# Swapping side chains on a nanobody against a ribonuclease P protein

The starting design is a 125-residue nanobody whose position on its target cannot be predicted with confidence. That target is the protein component of ribonuclease P from a Legionellales bacterium. All structures and outcomes here are computed, not measured, and real binding may differ.

Target: MTASYLREGFRFYNRLQRPTEFAAVFASNNKSSDEVFLFLARKNGTDIARLGVTVPKRHITKAVDRNRAKRIIRESFRLQKKKLKGMDVVVLVKKEINKNKSKYADALNRHWEKVTE

Starting design: DVQLVESGGGLVNPGGSLRLSCAASGRTLSKYPTGWFRQAPGKEREFVVAIDPDGRTVDAVSLEGRFTISRDNAKNTVYLQINSLRPEDTAVYYCASSDDDDIVPMYSEYGYDYWGQGTLVTVSS

This is the structural model for those sequences.
Amino acid sequence: MTASYLREGFRFYNRLQRPTEFAAVFASNNKSSDEVFLFLARKNGTDIARLGVTVPKRHITKAVDRNRAKRIIRESFRLQKKKLKGMDVVVLVKKEINKNKSKYADALNRHWEKVTE
Amino acid sequence: DVQLVESGGGLVNPGGSLRLSCAASGRTLSKYPTGWFRQAPGKEREFVVAIDPDGRTVDAVSLEGRFTISRDNAKNTVYLQINSLRPEDTAVYYCASSDDDDIVPMYSEYGYDYWGQGTLVTVSS
């Protein structure tokens, strides 16, 4: 664990953190949506891919489930990071996510493809 | 039952100002986030401004600070002040209240649980 955190996967500079950064992405007309996920994206003028994940309590009540949803999405982002260079992406989770994370891999990949077109 | 009733819409001249009201029953608005959204004809509903229980506000950057939210706790009412009105501000304006205290979801209609019926603002030439 300790040695593995030194390897670059998802770093603080790959995170949207400030409300103004989220607001800019939510204003974008570049989006992809299904019953579970809303993806919004905008170009950020850099060579870095950034991700914000929002999981409303009304959609997923338990904190442990919200954190699991965030982990599933962040892992999928990590695998697509090179494709997403120069993009700020927000993912909003619209309903509960099944614990079997492989169930969502294809759907997440379709959304990453759509917002990078 | 939570009920939100917007009022104050109407026909206004460009450059003018208008104040919309959102009166609530069945919920104390100061305990929950409240937001304003709008929907122009043929467009999706878009975020305008929100206020959280602590009185902190966030607004849509594209609206250039022309929209200000405030809350009157004694009247259980939230206001939207619209300044420097433009024809593109013509829309139905909706008040919404959220059970969720996370400010980021408040930029999206998916972050809100209760909605008013809307009040129409028309900006003439």

Numbering runs sequentially along each chain, with no antibody scheme. Swaps are in the binder's CDR3 loop unless noted.

## 1. Y110→T + G111→L

With no reliable pose, neither Y110 nor G111 has known partners. The candidate is predicted to bind less strongly than the start and is dropped. Its placement is also uncertain, so contacts offer no explanation.

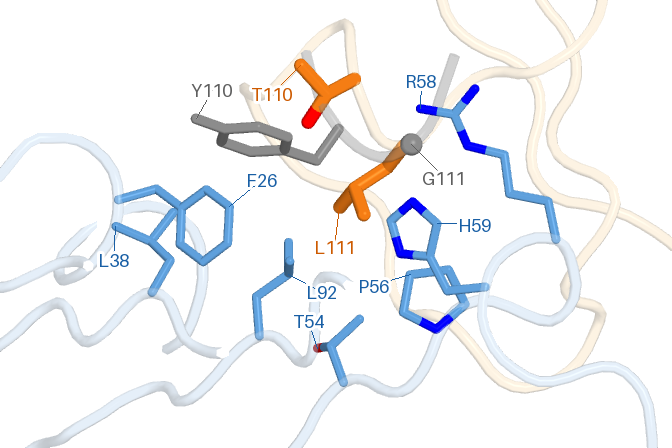
Y110→T + G111→L, with old side chains in gray, new ones in orange and target residues, including F26, R58 and H59, in blue. Here and below, any dashes link polar atoms that lie close in one sampled model; the text follows the consensus of the predictions, so the two can differ.

## 2. D113→V

D113 likewise has no assignable contacts. All told, this candidate is expected to bind more strongly, and it becomes the best design so far. A pose emerges in which V113 packs against the target's R58, perhaps because valine suits the nonpolar stem of arginine.

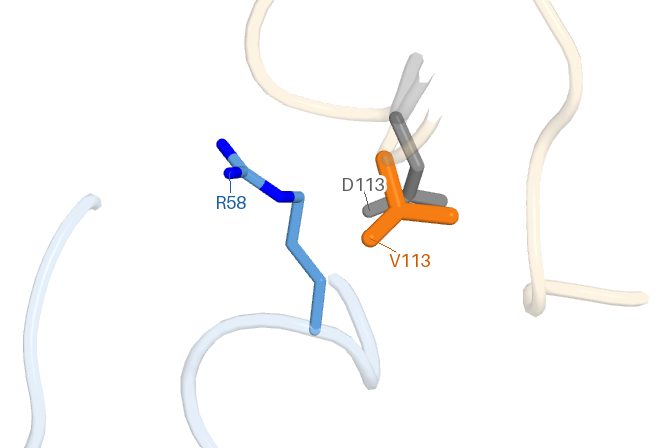
D113→V with the target's R58.

## 3. P105→A

P105 grazes the target's T54 and P56. The prediction is probably tighter binding, and the swap is kept. A105 only brushes T54, but its neighbors shift: D102 gains a hydrogen bond to the target's T54 and I103 packs on its F22, while D101 loses a salt bridge to its K57. Removing proline's backbone constraint may let the loop settle better.

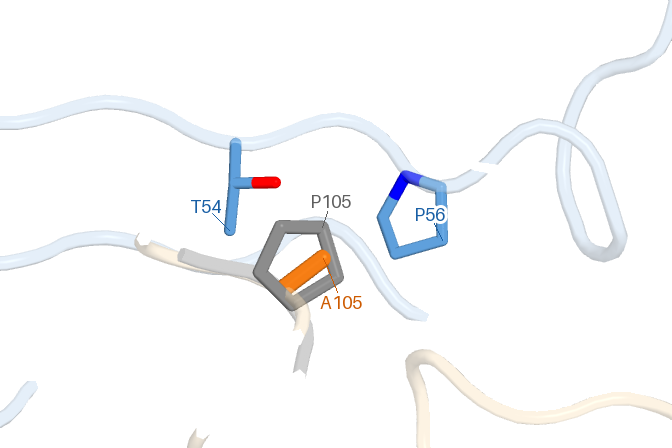
P105→A with the target's T54 and P56.

## 4. Y107→N

Y107 hydrogen-bonds to the backbone of the target's P19 and packs on its helical F22, A23 and F26. Against the best design so far, predicted binding is far worse. N107 retains only A23 and F26, though the binder's Y110 gains a backbone hydrogen bond to the target's R58. A small polar group probably covers this nonpolar patch poorly.

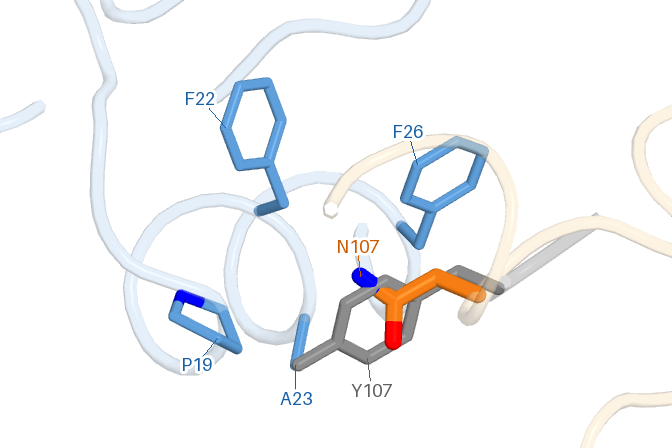
Y107→N with the target's P19, F22, A23 and F26.

## 5. D102→G

D102 hydrogen-bonds to T54 on a target strand. Computed affinity falls sharply. G102 has no steady contact, and new packing of the binder's Y110 on the target's H59 does not compensate. The lost bond may matter, as may the flexibility glycine adds.

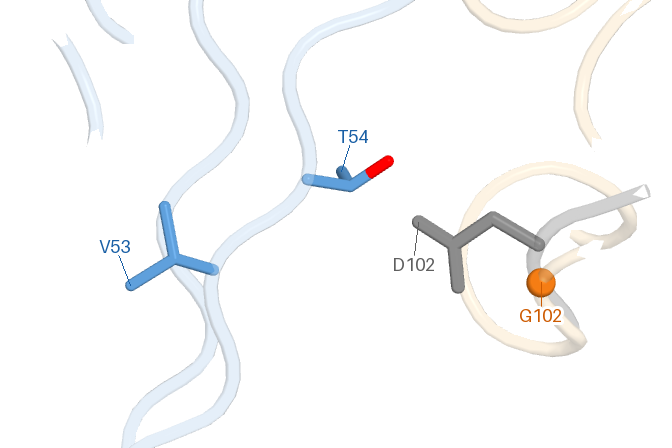
D102→G with the target's V53 and T54.

## 6. Y107→W

Here tryptophan replaces the tyrosine lying on the target's P19, F22, A23 and F26. The candidate is predicted to bind less strongly than the best design so far. W107 packs on all four but lacks the hydrogen bond. Its larger ring may fit less comfortably despite the broad contact.

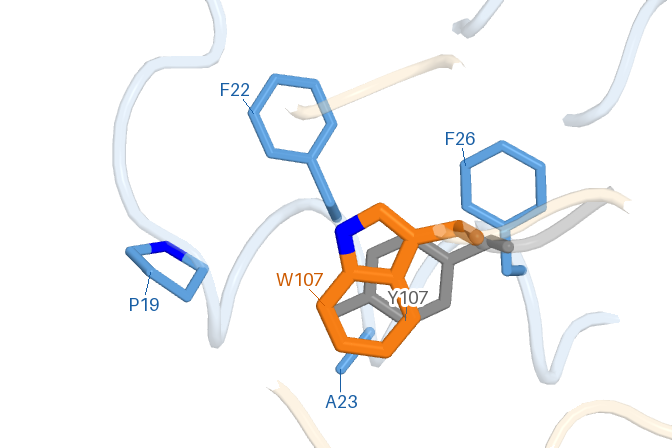
Y107→W with the target's P19, F22, A23 and F26.

## 7. V58→I + D100→S

The binder's V58, in CDR2, skims the target's P19. D100 packs on the target's P56 and K57 and hydrogen-bonds to the K57 backbone. Overall, weaker binding is expected. Neither new residue holds a steady contact. Losing D100's grip seems the likelier cause, but the swaps are not tested separately.

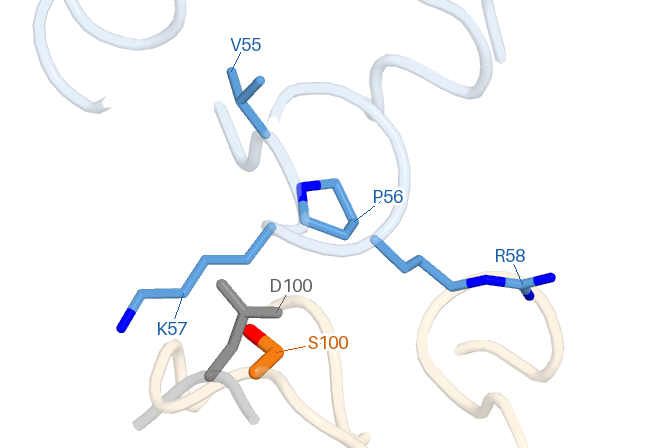
D100→S with the target's V55, P56, K57 and R58.

## 8. D99→S + Y107→R

D99 lightly touches the target's K57, while Y107 covers the helical patch around its F22. This pair is predicted to be probably much looser, and the pose becomes uncertain. Removing an acid and adding a base may suit this positively charged target poorly, and an aromatic ring is lost too.

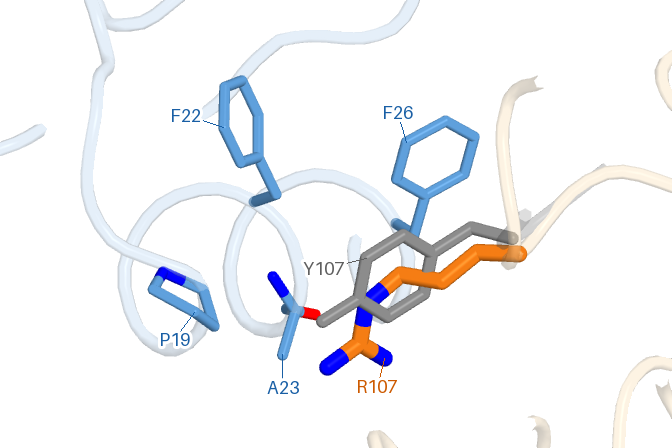
Y107→R, laid onto the earlier design's pose, with the target's P19, F22, A23 and F26.

## 9. A105→K + Y112→T

A105 brushes the target's T54, and Y112 makes a backbone hydrogen bond with its R58. Modelled binding is judged far worse than for the best design so far. No dependable pose remains. Lysine might crowd the interface or threonine might unsettle the loop, but neither can be singled out.

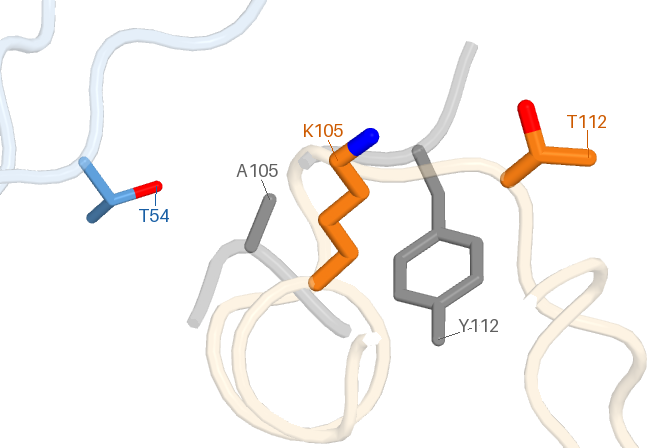
A105→K + Y112→T with the target's T54.

## 10. I103→V + S108→L

I103 packs on the target's P19 and F22, and S108 just reaches its F26 and L92. Predicted affinity shows a large decrease. The binder again cannot be placed, leaving no contacts to show whether the shorter valine or the bulkier leucine is responsible.

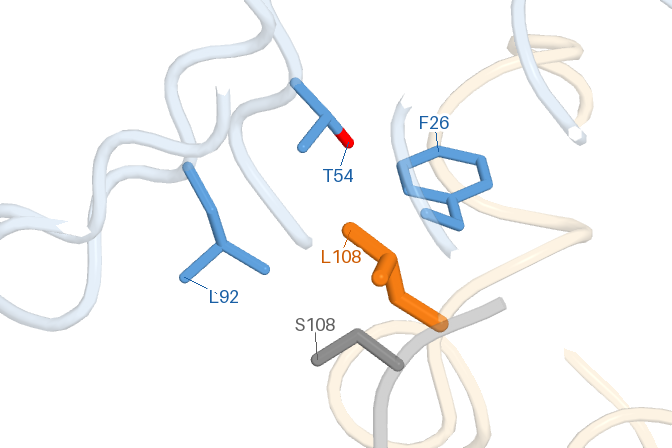
S108→L with the target's F26, T54 and L92.

## 11. Y110→E

Y110 packs on the target's L38, L92 and K94 and makes a backbone hydrogen bond with its H59. The candidate is predicted to bind more strongly and becomes the best design so far.

E110 still packs on L92 and K94, hydrogen-bonds to H59, and engages the target's R58 through a salt bridge and a backbone hydrogen bond. The binder's D99 also settles against the target's K57. Glutamate probably works because its stem preserves some packing while its charge complements this basic loop.

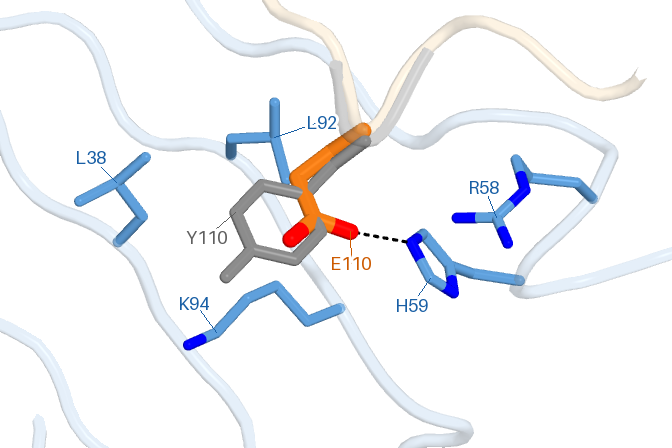
Y110→E with the target's L38, R58, H59, L92 and K94.

## 12. E110→D + V113→E

E110 links the target's R58, H59, L92 and K94, and V113 rests on R58. Taken together, the swaps are expected to weaken binding. D110 keeps the salt bridge but loses the backbone bond to R58, which E113 hardly reaches. The binder's D99 and S108 also stop packing on the target's K57 and F26, respectively. Extra negative charge apparently cannot replace close fit.

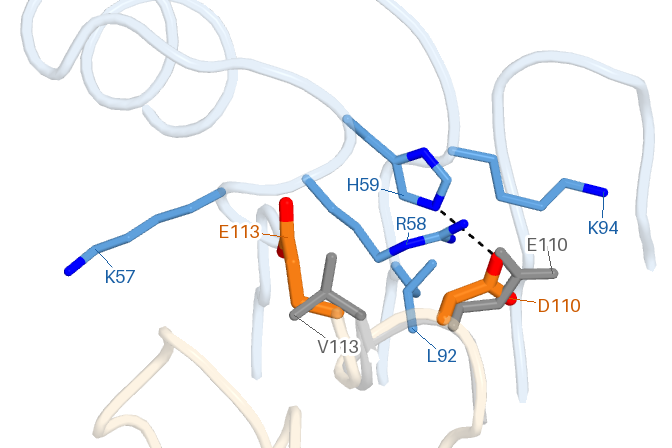
E110→D + V113→E with the target's K57, R58, H59, L92 and K94.

## 13. D102→N + E110→Q

D102 bonds to the target's T54, and E110 pairs with its R58. With both acids turned into amides, the prediction is probably far looser binding. N102 has no steady partner, and Q110 holds the target's H59, L92 and K94 but releases R58. The binder's I103 and S108 lose packing on the target's F22 and F26, respectively. Since the shapes change little, lost charge is a plausible cause.

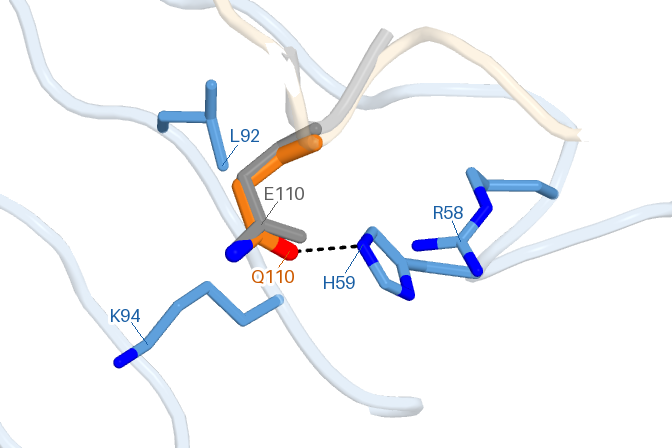
E110→Q with the target's R58, H59, L92 and K94.

## 14. D102→Q + S108→N

D102 bonds to the target's T54, and S108 packs on its F26. Predicted binding is judged about equal to the best design so far, which stays in place. Q102 merely grazes the target's V53 and K70, while N108 packs on its F26 and L92. A gain may offset a loss, or the T54 bond may be dispensable.

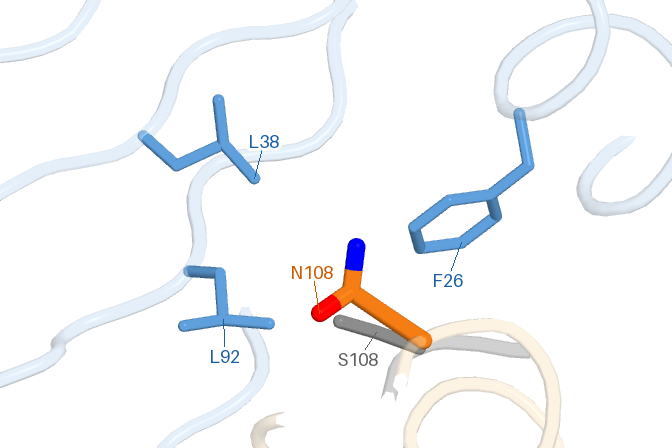
S108→N with the target's F26, L38 and L92.

## 15. V104→I + Y107→F

V104 packs on the target's F22, F26 and T54. Y107 lies on its F22, A23 and F26 and bonds to the P19 backbone. Computed affinity increases, and both swaps are kept.

I104 extends its packing to the target's G52 and V53, while F107 keeps the ring contacts without the hydrogen bond. Isoleucine may fill the space between helix and strand better, though neither swap is isolated. At 107, a six-membered aromatic ring seems to matter more than the hydroxyl.

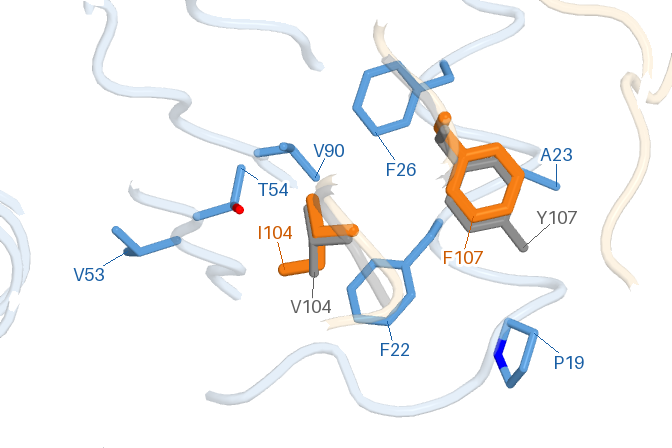
V104→I + Y107→F with the target's P19, F22, A23, F26, V53, T54 and V90.

## 16. D99→R + V113→N

D99 packs on the target's K57, and V113 on its R58. The candidate is predicted to bind less strongly and is dropped. Both new residues only skim those partners, and the binder's I104 loses the target's V53. Repulsion between arginine and lysine and the loss of valine's nonpolar surface could each contribute.

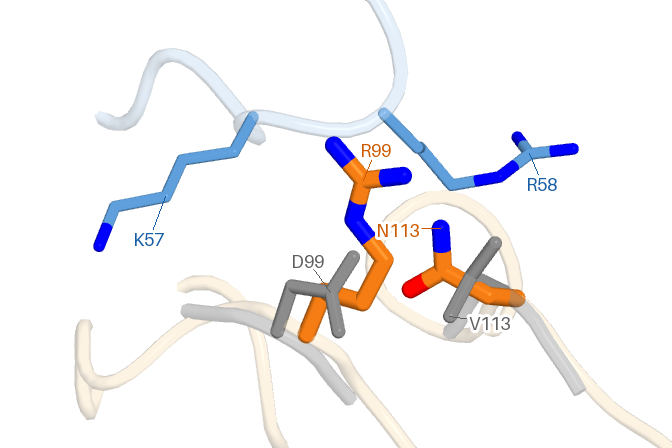
D99→R + V113→N with the target's K57 and R58.

## The resulting design and what the target favors

The best design overall is candidate 15, carrying V104→I + P105→A + Y107→F + Y110→E + D113→V. It has a confidently modelled interface and is predicted to bind far better than the start.

Final design: DVQLVESGGGLVNPGGSLRLSCAASGRTLSKYPTGWFRQAPGKEREFVVAIDPDGRTVDAVSLEGRFTISRDNAKNTVYLQINSLRPEDTAVYYCASSDDDDIIAMFSEEGYVYWGQGTLVTVSS

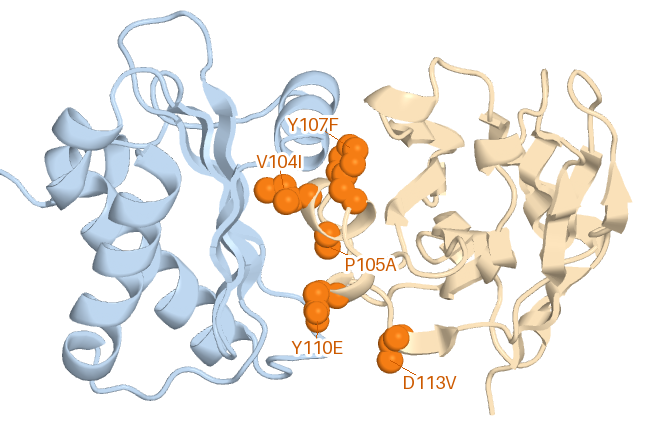
The whole final complex, with the target pale blue, the binder pale orange and side chains that differ from the start as orange spheres.

The predictions favor nonpolar cover for the target's helix and adjoining strand. The binder's I103, I104 and F107 cluster around the target's F22, with I104 reaching G52, V53 and T54. Small S108 rests on the target's F26, and framework V61 on its A23 and A27. Alanine is preferred to proline at binder position 105.

Along the target's basic loop, they favor well-placed acids: binder D99 and D100 against K57, and E110 against R58 and H59. The target's R58 also takes a backbone bond from Y112 and packing from V113. The binder's D102 bonds to the target's T54, although glutamine is tolerated there alongside N108.

The predictions argue against glycine at binder position 102, asparagine or tryptophan at 107, and aspartate at 113. More tentatively, since the evidence comes from paired swaps, avoid adding positive charge to CDR3, shortening or neutralizing E110, or replacing D100 with serine.